# Shaping a minibinder against a phage protein

A tyrosine on one helix of the target, a phage protein, was the landmark of this binding site: two of the binder's three helices gathered around it. The binder was an 84-residue minibinder, and each mutant was compared with the best design so far, called the incumbent. All structures and binding effects described here were computed, and none was measured.

Target sequence: MTNEVYERILAAANRQIAAYHKVAYDYGPDNTDFHQTYAMGQEDGAHAILFIIKQAIKKAAGMHTND

Starting binder: SKKEMIKELEEDIKELEEGKTKAVVIINSKVVAYIRKKIKSGELSPEEKKKLRDQIEISKKLTEEFVKDQKKLLQEIKDILKSA

The two are predicted to dock like this:
Amino acid sequence: MTNEVYERILAAANRQIAAYHKVAYDYGPDNTDFHQTYAMGQEDGAHAILFIIKQAIKKAAGMHTND
Amino acid sequence: SKKEMIKELEEDIKELEEGKTKAVVIINSKVVAYIRKKIKSGELSPEEKKKLRDQIEISKKLTEEFVKDQKKLLQEIKDILKSA
Repeated sequence: MTNEVYERILAAANRQIAAYHKVAYDYGPDNTDFHQTYAMGQEDGAHAILFIIKQAIKKAAGMHTND
Repeated sequence: SKKEMIKELEEDIKELEEGKTKAVVIINSKVVAYIRKKIKSGELSPEEKKKLRDQIEISKKLTEEFVKDQKKLLQEIKDILKSA
């Protein structure tokens, strides 16, 4: 995998994280503790997805070098 | 390898569709913690119970949209890998 391909993958995942982060902090007059809690959960969930993506990349890289 | 990475991403998509991913568990744990905190603060009025029920229904819809968004992301990544 080239560095450019890796950066494209990270950019896609980070766009999702940024979108949920914005939702978590763009409160209007209807901002409630429930909406904040849920939106923070969405952002945390998106980070977990990025972690899964990074693990798949590391495993594939390890398979090229060690397997 | 690229093939094995794509296979793992396809399994992740399937887990997302089945609601078994860690990401969905994290979201649900936040919702459960919120509900438990409201119940622990005292007895709920009928109006407060209805509000919690409405919030649970909203969370289900939002979680379905989250799953759809993550599925789209994982598909985008598969496409990037195939084009490389």

The tyrosine was target Y38, surrounded by binder I27 and V31 from helix 2 and by S59, L62 and T63 from helix 3. Binder helix 1 lay against target A56, I57 and A60. All mutations were made in the binder.

## 1. I77K

Binder I77, on helix 3, rested against target I9 and I53. Our calculations indicated that a lysine here disfavored complex formation. K77 lay against target A56 and I57 instead, and binder M5 lost touch with target M1 and I57. Burying a charge between isoleucines is costly, which probably drove the rearrangement.

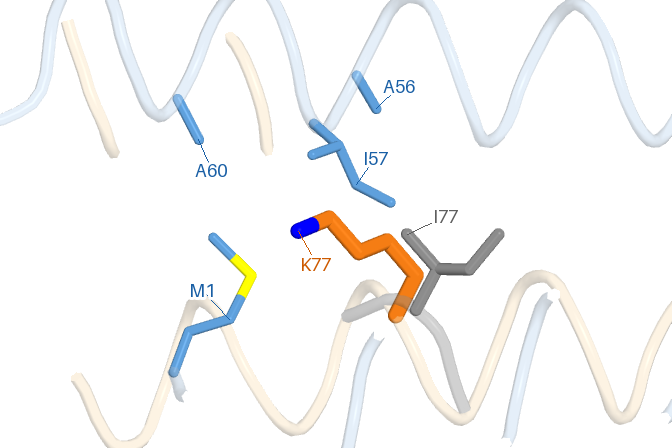
I77K near target M1, A56, I57 and A60, with the old binder laid onto the new pose, the old side chain gray, the new one orange and target residues blue. Here and below, any dashes link polar atoms that lie close in one sampled model; the discussion ignores those that don't recur across predictions.

## 2. D69S

Binder D69, on helix 3, made a hydrogen bond to target Y20 and a backbone hydrogen bond with Q16. Under D69S, predicted binding was essentially unaffected, and the incumbent stayed. The serine bonded to target Q16, while binder positions 69 and 70 both lost their bonds to Y20. Those bonds apparently contributed little, as often happens where water can take their place.

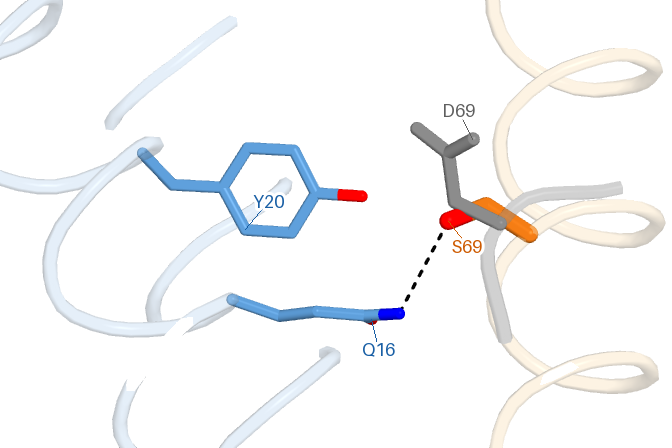
D69S beside target Q16 and Y20.

## 3. Y34E

Binder Y34, on helix 2, lay across target D33, F34 and T37 and hydrogen-bonded to D33. With glutamate in its place, the binder ended up binding far worse in the prediction. The complex could not be modelled reliably, so there were no new contacts to interpret. Removing a broad ring while putting a negative charge beside target D33 was a plausible cause.

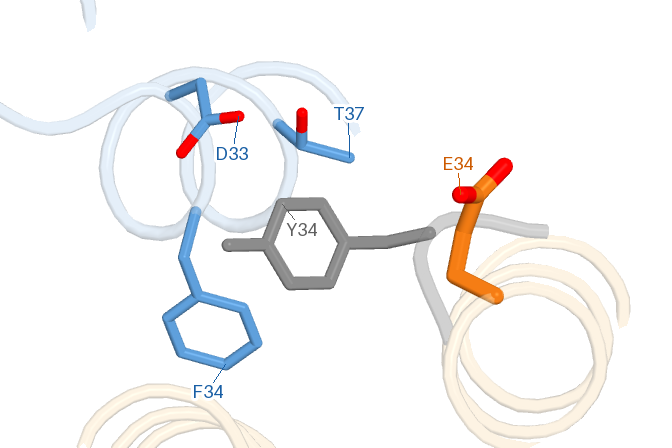
Y34E laid onto the earlier design's pose, with target D33, F34 and T37.

## 4. S59K and L62F

Binder S59 and L62 both touched target Y38, and S59 also shared a backbone hydrogen bond with it. The calculations indicated that the pair of mutations disfavored the complex. Both new side chains still met Y38, but binder Y34 lost its hydrogen bond to target D33. Two larger residues may have crowded the target tyrosine, although neither could be blamed individually.

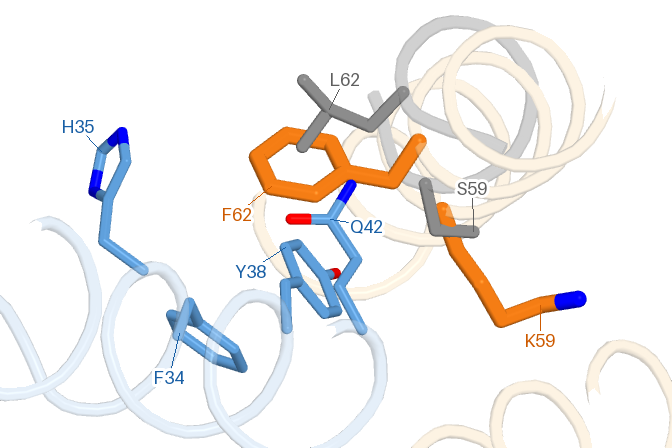
S59K and L62F with target F34, H35, Y38 and Q42.

## 5. E8D

Binder E8, on helix 1, formed a salt bridge with target K59. Under E8D, modelled binding was about the same, so E8 was retained. Aspartate carries the same charge on a chain one carbon shorter, and it kept the bridge, perhaps because the flexible lysine could make up the distance.

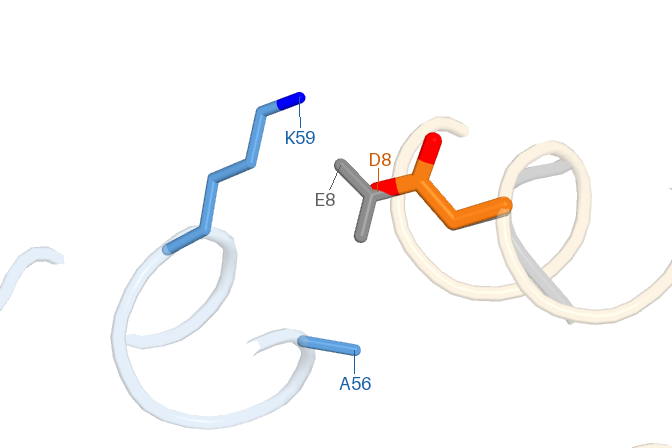
E8D with target A56 and K59.

## 6. L73F

Binder L73, on helix 3, sat against target A12, A13 and Q16. As for L73F, the mutant was predicted to bind about as well as the incumbent and was set aside. The ring kept those neighbors and also reached target I49 and I53. However, the salt bridge from binder E76 to target R15 disappeared, as did hydrogen bonds from binder S59 and D69. The gains and losses may have cancelled.

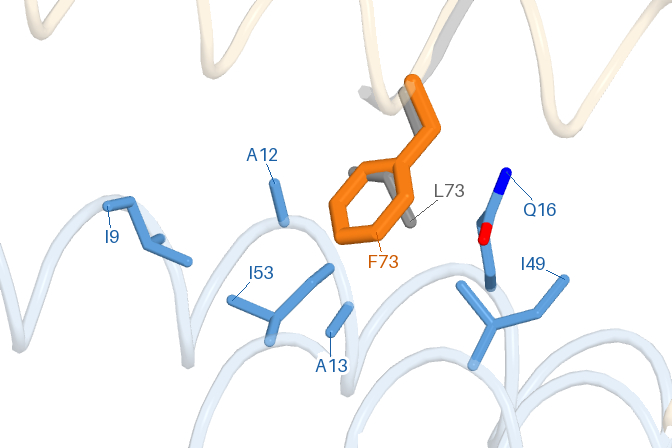
L73F among target I9, A12, A13, Q16, I49 and I53.

## 7. S59E

This mutant put glutamate in place of binder S59, the small residue next to target Y38. Our calculations indicated that it strongly disfavored complex formation. No dependable bound arrangement emerged. Since the mutant carrying lysine here had also lost ground, the position probably had little tolerance for long, charged side chains, though only glutamate was tested alone.

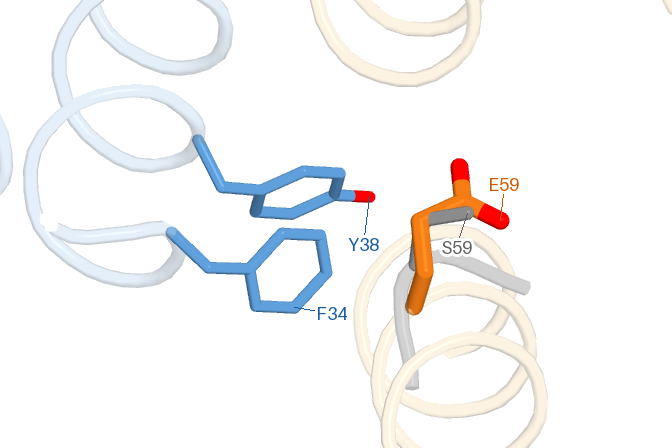
S59E beside target F34 and Y38.

## 8. D12L

Binder D12, on helix 1, only grazed target I52. Under D12L, predicted binding was better, and this mutant became the incumbent. The leucine settled against target I49 and I52, and binder E8 gained contact with target A56. The likely benefit came from covering a hydrophobic patch with a matching side chain, where aspartate would have preferred to remain in water.

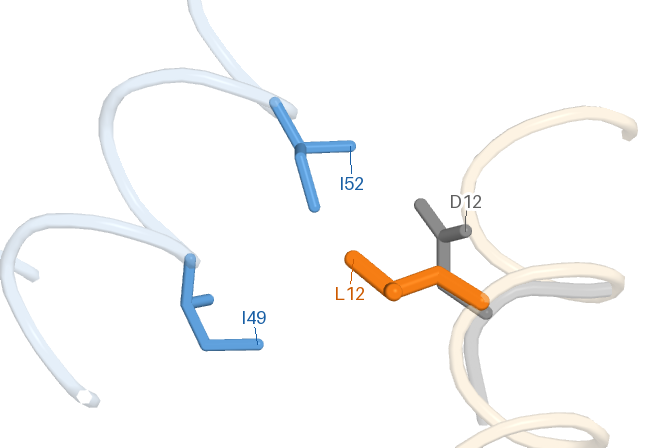
D12L with target I49 and I52.

## 9. L62V and L81Y

On helix 3, binder L62 touched target Y38, and binder L81 touched target I9. With both mutated, the binder ended up with weaker computed binding. V62 added target Q42 to its neighbors, and Y81 added target M1, which binder M5 no longer touched. These contacts did not explain the decline or show which mutation caused it.

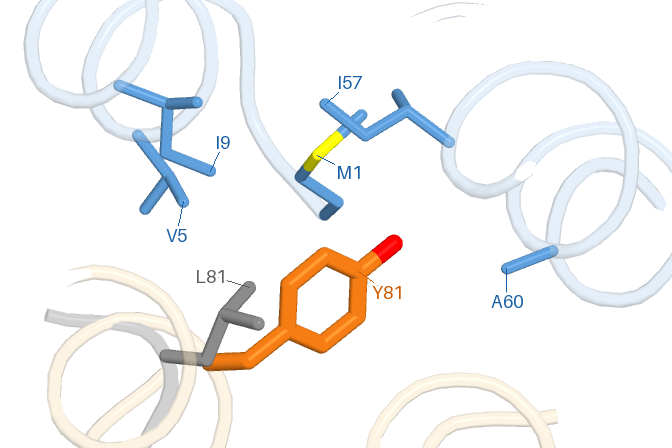
L81Y with target M1, V5, I9, I57 and A60.

## 10. Q55E and I58E

Binder Q55, on helix 3, leaned on target F34, which binder I58 scarcely reached. The calculations indicated that two glutamates here favored complex formation, and both joined D12L in the incumbent. E55 stayed against F34, while E58 met target F34 and H35 and hydrogen-bonded to the histidine. Binder S59 also reached F34, although binder Y34 lost its bond to target D33. Pairing a carboxylate with histidine was a plausible source of the gain, but neither mutation was tested alone.

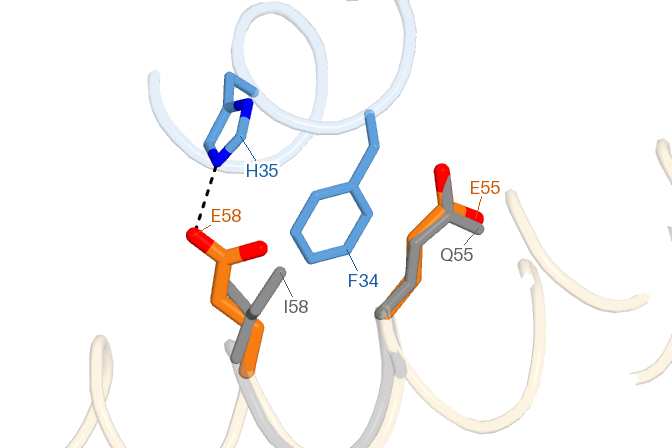
Q55E and I58E beside target F34 and H35.

## 11. M5I

In the incumbent, binder M5 on helix 1 touched target M1, I57 and A60. Under M5I, modelled binding improved, and the mutation was carried forward. Isoleucine kept target I57 and A60 and exchanged M1 for A56. Being branched and less flexible than methionine, it may have fitted this nonpolar stretch of helix while giving up less freedom of motion.

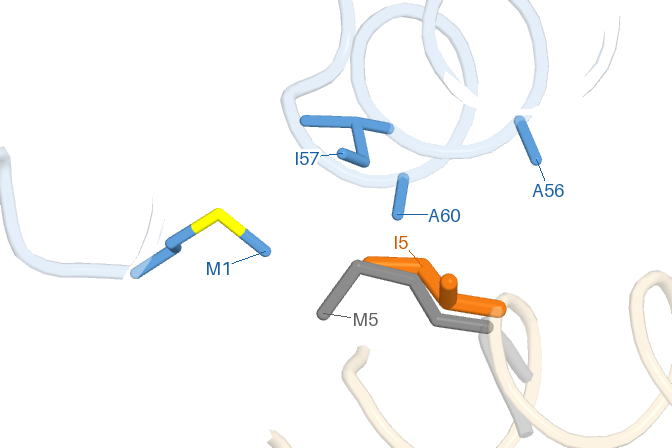
M5I with target M1, A56, I57 and A60.

## 12. E4K and E55D

Binder E4, on helix 1, lightly brushed target A60, and binder E55 rested on target F34. As for this double mutant, it was expected to bind about as well as before, so the incumbent stood. K4 found no lasting partner on the target, and D55 still met F34. Binder E58 lost its hold on target H35, while binder D69 gained a hydrogen bond to target Y20. Either these changes offset each other or the histidine bond mattered less than it had seemed.

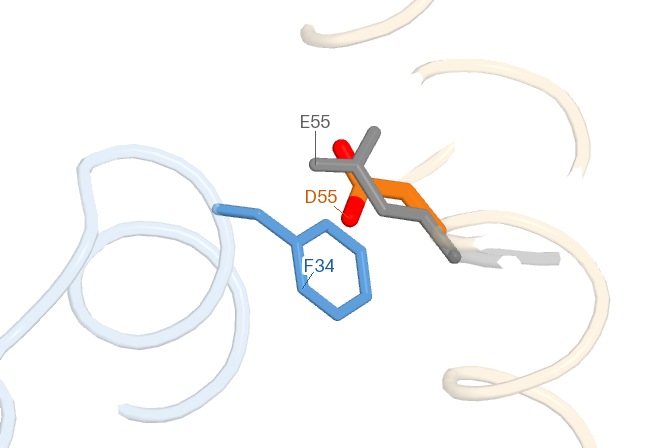
E55D next to target F34.

## 13. E8D

Binder E8 now touched target A56 as well as bridging to K59, giving E8D a different setting. Our calculations indicated that the mutation was neutral toward complex formation, and it was not kept. Aspartate preserved both contacts, suggesting again that the length of the acidic side chain mattered little.

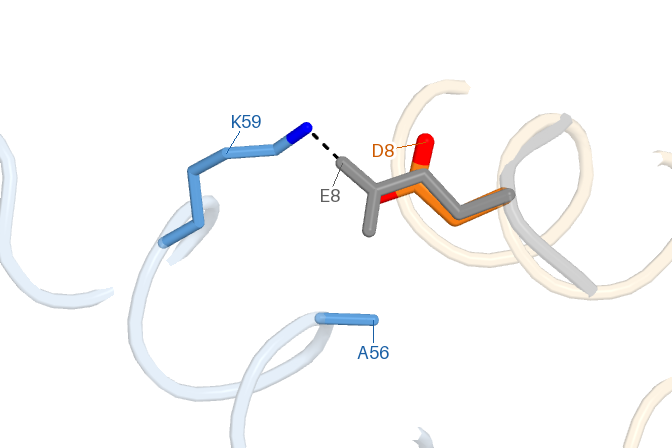
E8D alongside target A56 and K59.

## 14. I27L and E55Y

Binder I27 lay against target Y38, G41 and Q42, and binder E55 against target F34. Under I27L and E55Y, predicted binding hardly changed, and the incumbent remained. Both new residues kept the old partners. Binder Y34 recovered its hydrogen bond to target D33, but binder E58 and S59 drew away from F34, and S59 from Y38 too. Position 55 seemed permissive, although it was only ever changed alongside another residue.

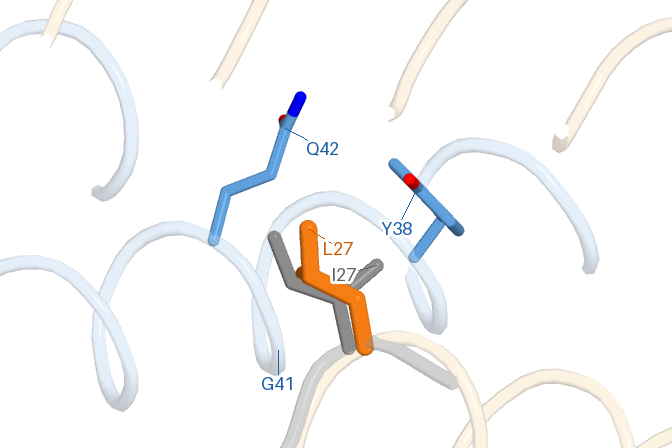
I27L with target Y38, G41 and Q42.

## 15. I26L

Binder I26, on helix 2, contacted target D44 and G45. With leucine there, the binder ended up with much the same computed affinity, and isoleucine was retained. L26 touched only D44, so the contact with G45 was probably dispensable.

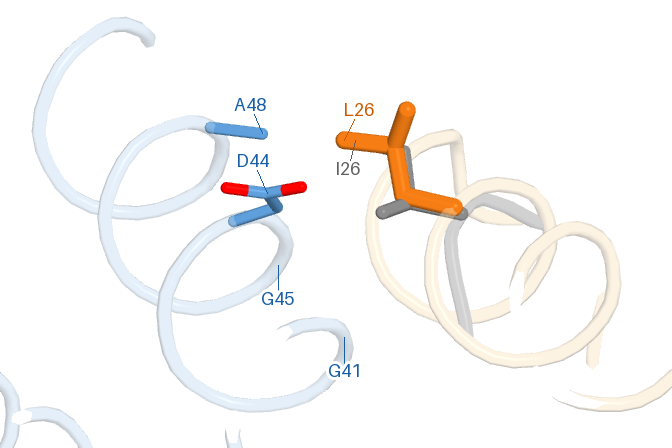
I26L near target G41, D44, G45 and A48.

## 16. A23Y

Binder A23, on helix 2, faced target G45 and I49. The calculations indicated that tyrosine here heavily disfavored the complex. Y23 left G45 and lay against target A48, I49 and I52, while binder L12 lost contact with I49. Glycine lets a neighboring helix approach closely, and a spot suited to a methyl group probably had no room for a ring, which then intruded on the leucine's patch.

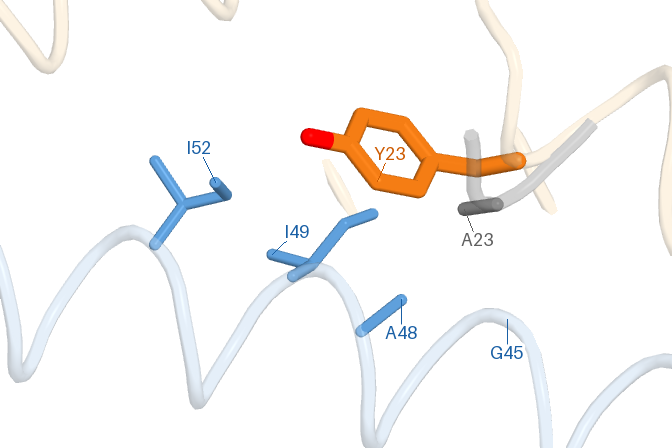
A23Y with target G45, A48, I49 and I52.

## 17. Y34Q

Binder Y34 still covered target D33, F34 and T37, now without its hydrogen bond. Under Y34Q, predicted binding was worse. Glutamine kept only T37. Both replacements at this position thus pointed to the value of the ring's broad surface. The milder loss with glutamine than with glutamate was consistent with avoiding repulsion from target D33, though the two were tested in different incumbents.

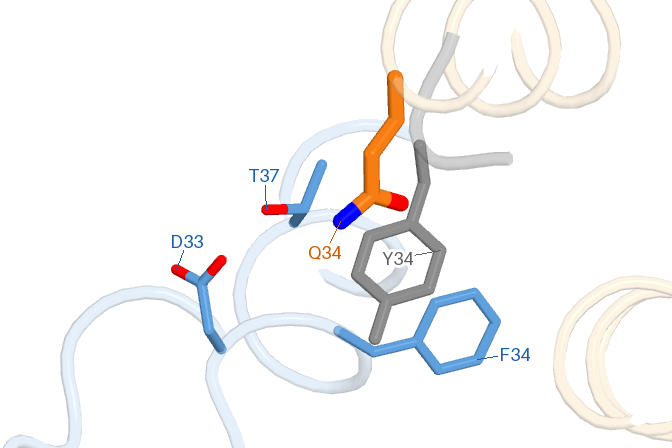
Y34Q beside target D33, F34 and T37.

## The final design

The best design overall was mutant 11, which carried M5I, D12L, Q55E and I58E. It was predicted to bind far better than the starting design, and its interface was modelled with confidence.

Final binder: SKKEIIKELEELIKELEEGKTKAVVIINSKVVAYIRKKIKSGELSPEEKKKLRDEIEESKKLTEEFVKDQKKLLQEIKDILKSA

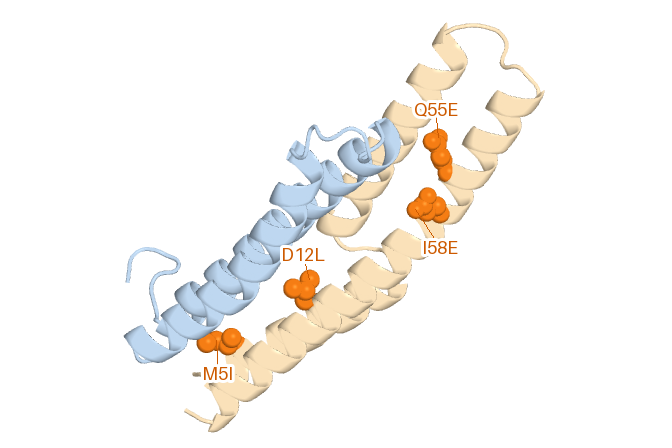
The whole final complex, with the target pale blue, the binder pale orange and side chains that differ from the start shown as orange spheres.

## What this target wanted from a binder

The predictions favored aliphatic side chains against the target's nonpolar surfaces: binder I5 against target A56, I57 and A60, binder L12 against I49 and I52, and binder I77 against I9. Aspartate at 12 and lysine at 77 were less favorable. Across the site, they favored tyrosine at binder position 34, spread over target D33, F34 and T37, and the glutamate pair at binder 55 and 58 near target F34 and H35, although 55 appeared to accept other residues.

Where the helices came close, the predictions favored small side chains: binder A23 opposite target G45, and binder S59 beside target Y38, which binder I27, V31, L62 and T63 also enclosed. Modest substitutions at binder positions 8, 26, 69 and 73 made little computed difference. The changes most worth avoiding, by these predictions, were a bulky ring at binder position 23 and a glutamate at either 34 or 59.